What a c-type cytochrome surface asks of an antibody

The most distinctive residue in this site is a histidine, the one in the motif where c-type cytochromes attach their haem. Around it lie a tryptophan, several lysines and a greasy patch of methionine and leucine. The target is a c-type cytochrome from Sphingobacterium, possibly one domain of it, and the binder is an antibody Fv, a heavy-chain and a light-chain variable domain. Nothing here was measured in a laboratory: the structures are computed, and each effect was judged by how a structure prediction model scored the interface.

Target sequence: MTVLNVSYTNFSKALFETKCSSCHATGRSASGRWTFSGYISVKDNIAKINNAVLVTKSMPLGSSLSAKEIELLDAWIKRNSPEN

Starting antibody, heavy-chain then light-chain: VH: QVQLVQSGAEVKKPGASVKVSCKASGYTFTDALIHWVRQAPGQGLEWMGTINLYNGRTNYAQKFQGRVSMTRDTSTSTVYMELSSLRYEDTAVYYCARFEIWFLAPPGDTPTDGLDYWGQGTLVTVSS VL: QSVLTQPASVSGSPGQSITISCTGTSSDVENYGFVSWYQQHPGKAPKLMIYEDSKRASGVSSRFSGSKSGNTASLTISGLQAEDEADYYCFSEARDGYAVFGGGTKLTVL

Computed backbone of the complex, before any changes:
Amino acid sequence: MTVLNVSYTNFSKALFETKCSSCHATGRSASGRWTFSGYISVKDNIAKINNAVLVTKSMPLGSSLSAKEIELLDAWIKRNSPEN
Amino acid sequence: QVQLVQSGAEVKKPGASVKVSCKASGYTFTDALIHWVRQAPGQGLEWMGTINLYNGRTNYAQKFQGRVSMTRDTSTSTVYMELSSLRYEDTAVYYCARFEIWFLAPPGDTPTDGLDYWGQGTLVTVSS
Amino acid sequence: QSVLTQPASVSGSPGQSITISCTGTSSDVENYGFVSWYQQHPGKAPKLMIYEDSKRASGVSSRFSGSKSGNTASLTISGLQAEDEADYYCFSEARDGYAVFGGGTKLTVL
């Protein structure tokens, strides 16, 4: 995938599963505020995700995104976070 | 109640260093960023940098890169800002301010994505 | 570095409405985070008034409102009162964990 065709299905799903689900999946320690449960849960909270991950860099706590992951996540959000 | 209590005023000579402390209480210490902001006499607010209290990661304004160091001690719930190679123009009130991390806030909190609680400020005077 | 530009001063009479602008120099809105607004009385620490562009902080009068359109955020104070005389700052994070305050606006109530 590229910055021109990046989607939830081809990129962001795997990113969130890798970086976010250990704490934010259903029943996990940080799921009370936001639960990662699929595309809708991400799309509905995309402004908070953008702010925490790309702007403030307050998330994720234990790992970091690579430069390529940041580039692709930013491009996906700027394309209005398409599912496919 | 969230409180940020800073160390007392300091007088320093040019070339020295100063270390200002900011003790936090009333919230889960590691679930926030702390921003350091200064204000020279008669001037506006100037952002100096942030520290993530969970992992210790810092981001410094380019103006202060190389002269500022921000650290935290989770065992005492205290954040520190150290500014070295002081100049007369570093005379200012230095503030710590809290940014609650939205994704970590308990459901009953209203995280602001802003600087919701401020320390009382610490005057640092640089004079010969 | 990102810059947020505010007017140096504004004034109004008791009961009037005033608006303070805060304009980013970057034209790319995606590079700015949420805007927040702070009131500072002389000798005091700043107080959060508006967060997330338009939401009032707890205990802040409904006379204060915020908005953002494009690269410009605005703070509007209606029904001006003497205690509103203060300095006002906008604040935004400018991507990658950096942040910036506007230059500040002195509000005088005449």
């Amino acid at each position: 995938m590229t910055v021109l065709n990046v989607s939830y299905t081809n990129f962001s799903k795997a990113l969130f599963e890798t970086k976010c689900s250990s704490c934010h999946a259903t029943g996990r320690s940080a799921s009370g505020r936001w639960t990662f449960s699929g595309y809708i849960s991400v799309k509905d909270n995309i402004a908070k995700i953008n702010n925490a991950v790309l702007v403030t860099k307050s998330m994720p706590l234990g790992s970091s995104l690579s430069a390529k992951e940041i580039e692709l996540l930013d491009a996906w959000i700027k394309r209005n976070s398409p599912e496919n | 109640q969230v409180q940020l209590v800073q160390s007392g005023a300091e007088v320093k000579k040019p070339g020295a260093s100063v270390k200002v402390s900011c003790k936090a209480s009333g919230y889960t210490f590691t679930d926030a960023l702390i921003h350091w902001v200064r204000q020279a006499p008669g001037q506006g607010l100037e952002w100096m940098g942030t520290i993530n209290l969970y992992n210790g990661r810092t981001n410094y304004a380019q103006k202060f890169q190389g002269r500022v160091s921000m650290t935290r001690d989770t065992s005492t719930s205290t954040v520190y800002m150290e500014l070295s190679s002081l100049r007369y123009e570093d005379t200012a009130v230095y503030y710590c301010a809290r940014f609650e991390i939205w994704f970590l806030a308990p459901p009953g909190d209203t995280p602001t994505d802003g600087l919701d609680y401020w320390g009382q400020g610490t005057l640092v005077t640089v004079s010969s | 570095q990102s810059v947020l530009t505010q007017p140096a001063s504004v004034s109004g009479s008791p009961g009037q409405s005033i608006t303070i602008s805060c304009t980013g120099t970057s034209s790319d809105v995606e590079n700015y985070g949420f805007v927040s607004w702070y009131q500072q009385h002389p000798g005091k620490a700043p107080k959060l008034m508006i967060y997330e562009d338009s939401k009032r902080a707890s205990g802040v009068s409904s006379r204060f409102s915020g908005s953002k359109s494009g690269n410009t955020a605005s703070l509007t104070i209606s029904g001006l009162q003497a205690e509103d005389e203060a300095d006002y700052y906008c604040f935004s994070e400018a991507r990658d964990g950096y942040a910036v305050f506007g230059g500040g606006t002195k509000l005088t109530v005449l």

Residues are numbered sequentially along each chain. In the starting model, the third heavy-chain loop did much of the work. Heavy-chain F103 packed against the target's H24, W34, K48, I49, A52 and M59, with heavy-chain W102 beside it on R33, W34 and K48. Heavy-chain D113 and light-chain E52 both formed salt bridges with target K48. On the light-chain side, R95 paired with target D74, and the backbone of D96 and G97 bonded to the backbone of target L54 and V55.

Step 1 combined three swaps: heavy-chain N55M and L104W, and light-chain E30K. The trio scored far below the starting design, which stayed the best design so far. Before the change, the N55 side chain bonded to the backbone of target L61, L104 packed on M59 and L61, and E30 sat near K78. The new complex was not predicted confidently enough to read its contacts. A lysine facing K78 would add like charge, which may have hurt, but the three swaps can't be separated.

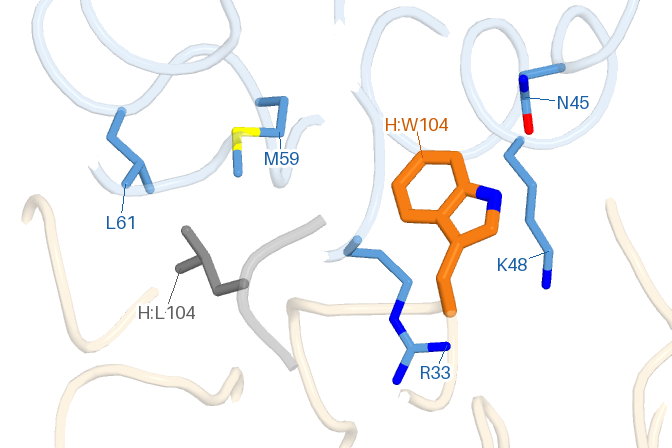
Heavy-chain L104W laid onto the earlier design's pose, old side chain gray, new one orange, and target R33, N45, K48, M59 and L61 blue. Throughout, dashed lines are the polar contacts of just the one model drawn; the text follows the consensus of the predictions, so the two can differ.

Step 2 was light-chain E93G, in the third light-chain loop. It came out ahead in the prediction and became the best design so far. E93 had packed on target T56; the glycine, with no side chain, only came near V55. The likely reading is that a charged side chain gained little from resting on threonine, so little was lost with it.

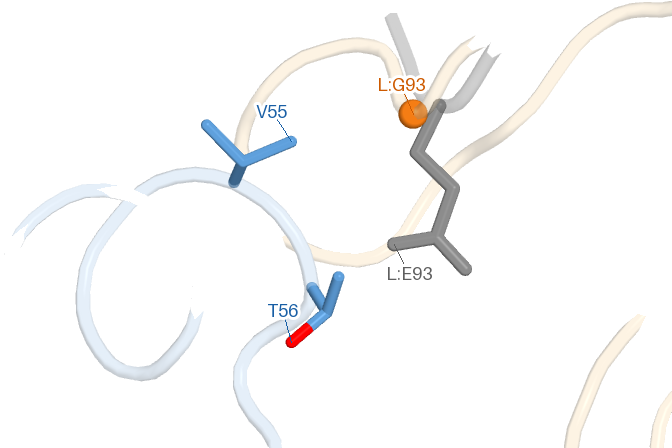
Light-chain E93G, with target V55 and T56.

Step 3 was heavy-chain I101F, in the third heavy-chain loop. Its score was about level with the best design so far, so I101 stayed. The isoleucine packed on target S58, while the larger phenylalanine reached S58, M59 and L61. Meanwhile heavy-chain L33 lost its own packing on S58, which may have offset the gain.

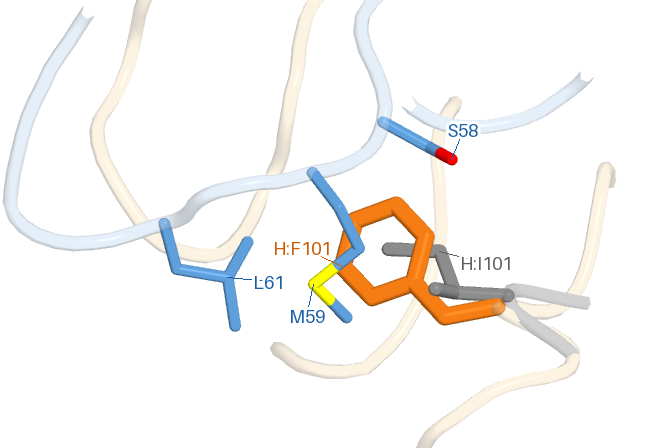
Heavy-chain I101F, with target S58, M59 and L61.

Step 4 was light-chain D96N, which removes a negative charge close to target K57. Predicted affinity was about the same, and D96 was kept. Both residues packed on K57 and used their backbone to bond with the target's: D96 with L54, N96 with L54 and V55. Since the backbone makes those bonds, either side chain can plausibly serve.

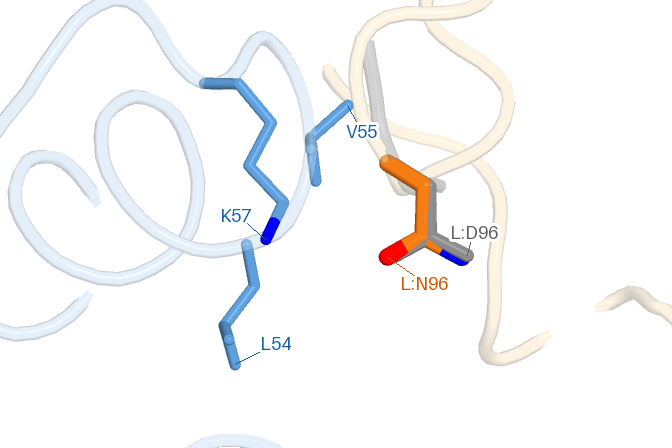
Light-chain D96N, with target L54, V55 and K57.

Step 5 was heavy-chain F103V. Predicted affinity was lower, and F103 stayed. The ring had packed on H24, W34, K48, I49, A52 and M59. Valine kept none of that packing, though its backbone bonded to K48. Neighbors shifted too: heavy-chain W102 moved onto A30 and M59 but left K48, and heavy-chain F99 lost T56. Valine is probably too small to fill the space the ring occupied.

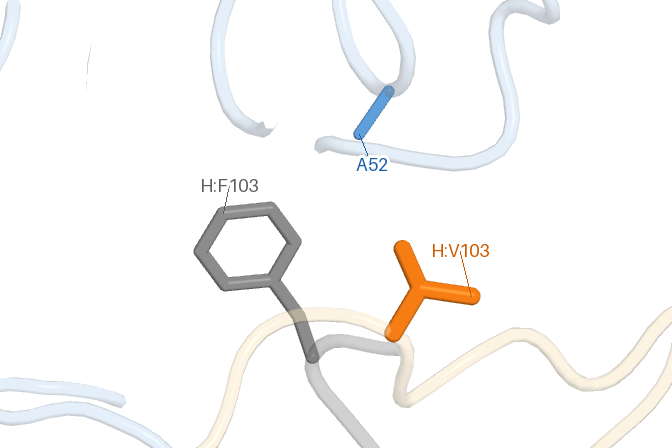
Heavy-chain F103V, the old binder laid onto the new pose, with target A52.

Step 6 brought together heavy-chain F99W with light-chain Y32P and G97V. The set came out behind in the prediction and was dropped. W99 still packed on target T56, as F99 had, and position 32 had no steady contact to lose. At position 97, however, the backbone bond to V55 disappeared, and D96 lost its bond to L54. Valine's bulk may have disturbed that backbone pairing, though no single swap can be blamed from this step.

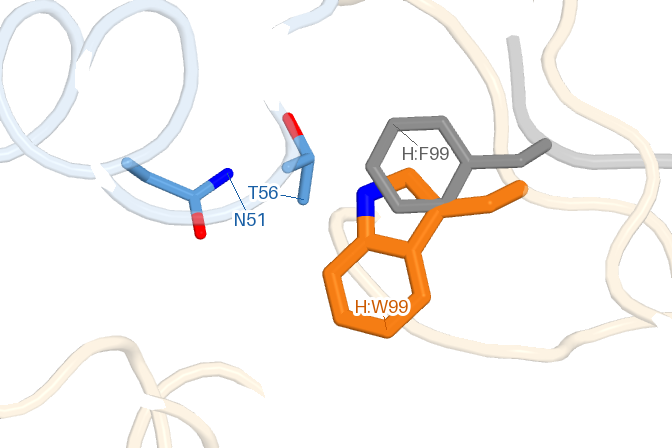
Heavy-chain F99W, with target N51 and T56.

Step 7 was heavy-chain W102F, trading one aromatic ring for a smaller one. It scored about level, and W102 remained. Phenylalanine still packed on target R33 and K48 but gave up W34. An aromatic face against those two positive side chains may be what matters most here.

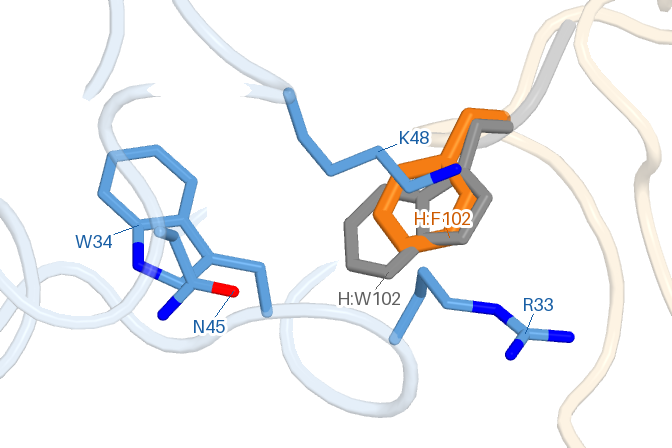
Heavy-chain W102F, with target R33, W34, N45 and K48.

Step 8 paired heavy-chain D113S with light-chain F34L. The pair scored below the best design so far, which was unchanged. D113 had formed a salt bridge with target K48 and a hydrogen bond to N51; serine merely sat near both. F34 had packed on A47, K48 and N51, and leucine held only N51. Serine carries no charge to pair with K48, a likely cost, but the share due to each swap is unknown.

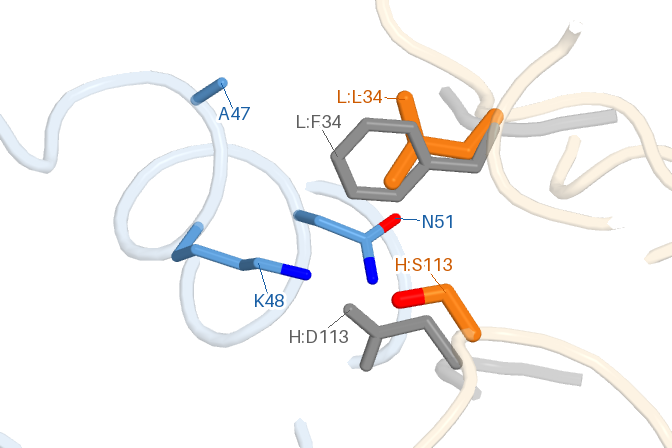
Light-chain F34L and heavy-chain D113S, with target A47, K48 and N51.

Step 9 returned to heavy-chain position 101 with I101L. Predicted affinity hardly moved, and I101 stayed. Leucine only skimmed target S58, where isoleucine had packed. The two are similar in size and greasiness, which fits the flat result.

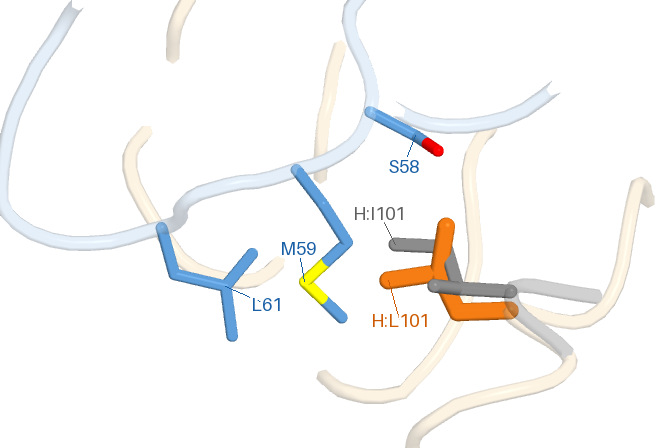
Heavy-chain I101L, with target S58, M59 and L61.

Step 10 joined heavy-chain R57L, in the second heavy-chain loop, to light-chain D96N. The result was about level with the best design so far, so neither swap was kept. The R57 side chain had bonded to the backbone of target P60 and S63, and leucine made no steady contact. D96N again kept its packing on K57 and its backbone bonds. The arginine's bonds may be worth little overall, perhaps because a charged side chain gives up water to make them.

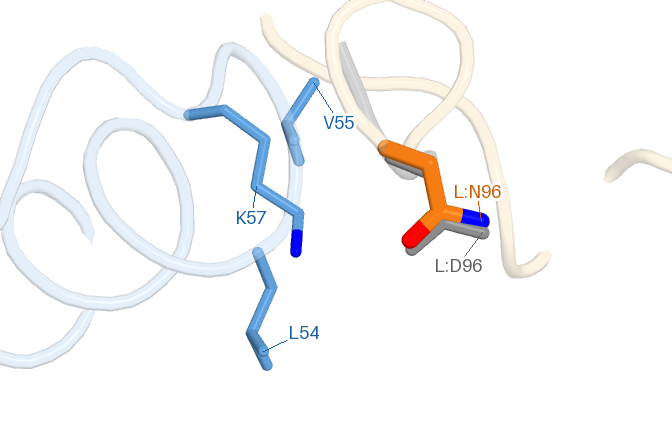
Light-chain D96N, with target L54, V55 and K57.

Step 11 set heavy-chain N52H beside the same light-chain D96N. The pair scored above the best design so far and replaced it, so both swaps were carried forward. N52 had only come near target K57, S58 and L61. H52 packed on S58, and its side chain bonded to that residue's backbone. D96N alone had been level, which points to the histidine, or to the two together; N52H was not tried alone. A larger polar ring that can both pack and bond is a plausible reason.

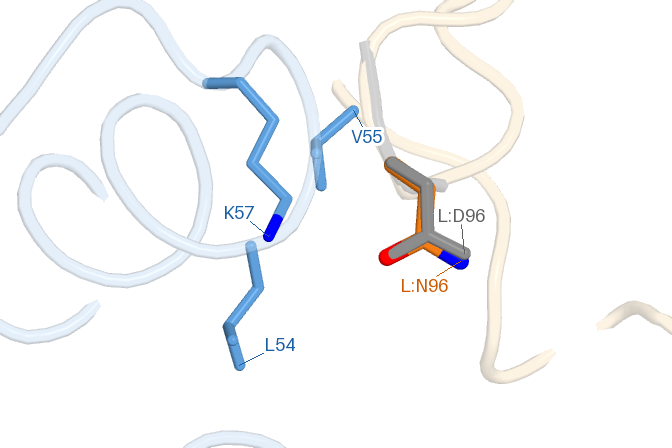
Light-chain D96N, with target L54, V55 and K57.

Step 12 was heavy-chain F103S. Predicted affinity was lower, and F103 stayed again. Serine merely came near H24, A30, R33 and M59, where the phenylalanine had packed broadly. Heavy-chain W102 gained packing on W34, while light-chain E30 lost its packing on K78. A small polar side chain likely leaves this greasy contact unfilled.

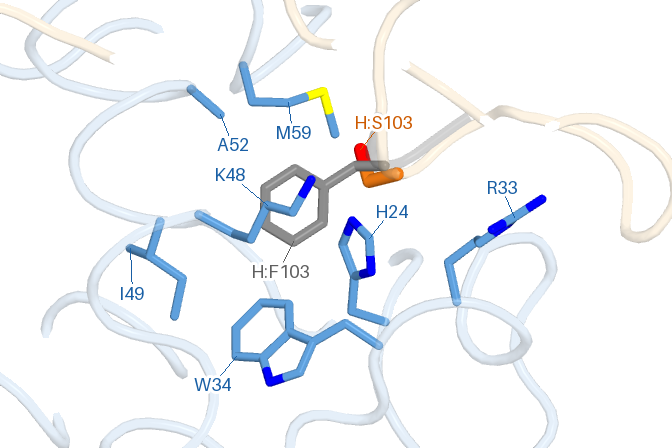
Heavy-chain F103S, with target H24, R33, W34, K48, I49, A52 and M59.

Step 13 combined heavy-chain F103Y and L104K with light-chain R95N. It scored far below the best design so far, which held. Y103 packed on M59 and L61 instead of the wider surface F103 had covered. K104 lost the packing on L61, though its backbone bonded to R33. Three other heavy-chain backbone bonds to R33, from A105, P106 and D109, were gone. N95 lost the salt bridge with D74 and the bond to N50. Asparagine has no charge to offer D74, one likely cost among several that can't be separated.

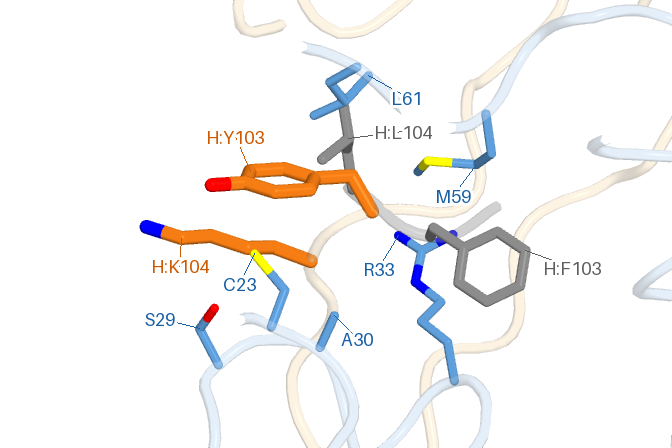
Heavy-chain F103Y and L104K, the old binder laid onto the new pose, with target C23, S29, A30, R33, M59 and L61.

Step 14 made three swaps in the third heavy-chain loop: F99Y, I101F and L104V. Together they came out ahead in the prediction, and all three joined the best design so far. Y99 kept the packing on T56 and added a hydrogen bond to N51. F101 packed on S58, M59 and L61, and V104 packed on M59 where L104 had touched L61. Tyrosine's hydroxyl group offers polar N51 a partner that phenylalanine lacks, which may have helped. I101F alone had been level earlier, in a different background, so the credit belongs to the set.

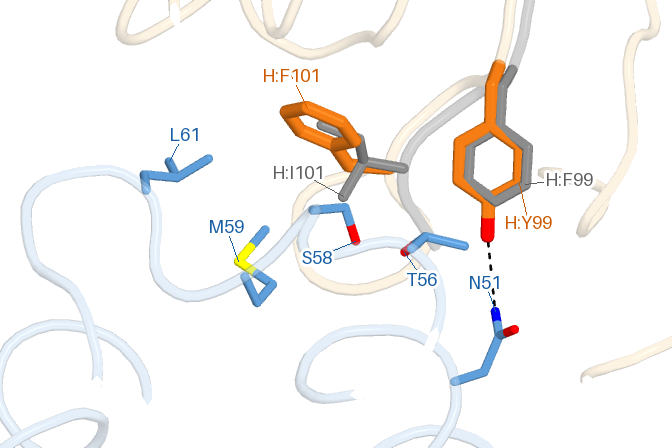
Heavy-chain I101F and F99Y, with target N51, T56, S58, M59 and L61.

Step 15 was light-chain G97I. It scored below the best design so far, and G97 stayed. The glycine's backbone bond to V55 was lost, and so were both backbone bonds from neighboring N96 to L54 and V55. Light-chain R95 gained packing on D74 and Y98 on K57, evidently without making up the difference. A bulky side chain probably doesn't fit where the backbones run so close.

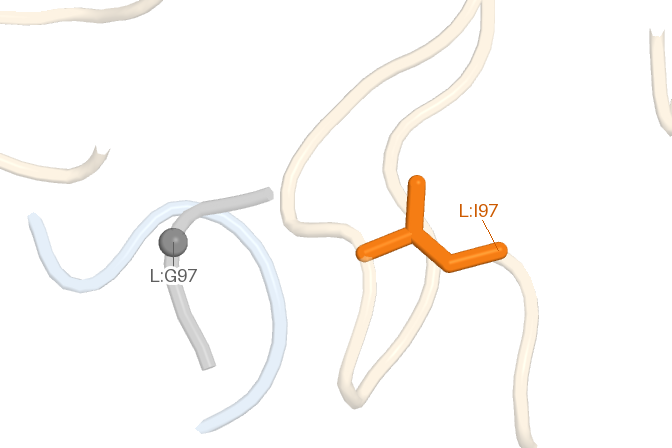
Light-chain G97I, the old binder laid onto the new pose, with no target residue close enough to be drawn.

The best design overall is therefore the one from step 14. It carries heavy-chain N52H, F99Y, I101F and L104V with light-chain E93G and D96N, and it scores far above the start in the prediction.

Final antibody, heavy-chain then light-chain: VH: QVQLVQSGAEVKKPGASVKVSCKASGYTFTDALIHWVRQAPGQGLEWMGTIHLYNGRTNYAQKFQGRVSMTRDTSTSTVYMELSSLRYEDTAVYYCARYEFWFVAPPGDTPTDGLDYWGQGTLVTVSS VL: QSVLTQPASVSGSPGQSITISCTGTSSDVENYGFVSWYQQHPGKAPKLMIYEDSKRASGVSSRFSGSKSGNTASLTISGLQAEDEADYYCFSGARNGYAVFGGGTKLTVL

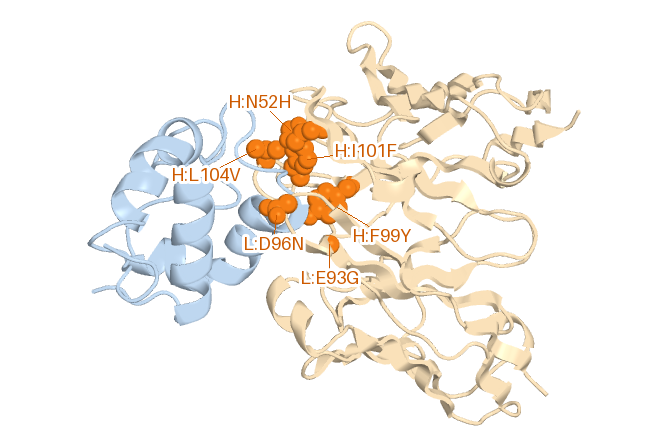
The whole final complex, target pale blue and binder pale orange, with the side chains that differ from the start as orange spheres.

What does this target want from a binder? The predictions most clearly favor phenylalanine at heavy-chain 103, against H24, W34, K48, I49, A52 and M59. Valine and serine each scored lower alone, and tyrosine appeared only in a set that fell far behind. Next to it, position 102 wants an aromatic ring over R33 and K48, and tryptophan or phenylalanine will do.

Light-chain 97 should stay glycine, so that the backbone can pair with V55. Isoleucine scored lower alone, and valine was part of a losing set. Its neighbor at 96 can be aspartate or asparagine.

Charge calls for more cautious advice, because those swaps came in groups. The modelled contacts support keeping negative heavy-chain D113 near K48 and positive light-chain R95 near D74, and avoiding a lysine at light-chain 30, close to K78.

Around S58, M59 and L61, heavy-chain 101 accepts isoleucine, leucine or phenylalanine. Histidine at heavy-chain 52 looks favorable, as does tyrosine at 99 in its winning set, while heavy-chain 57 seems free to vary. At light-chain 93, glycine is predicted to serve better than glutamate, a reminder that a contact is not always worth keeping.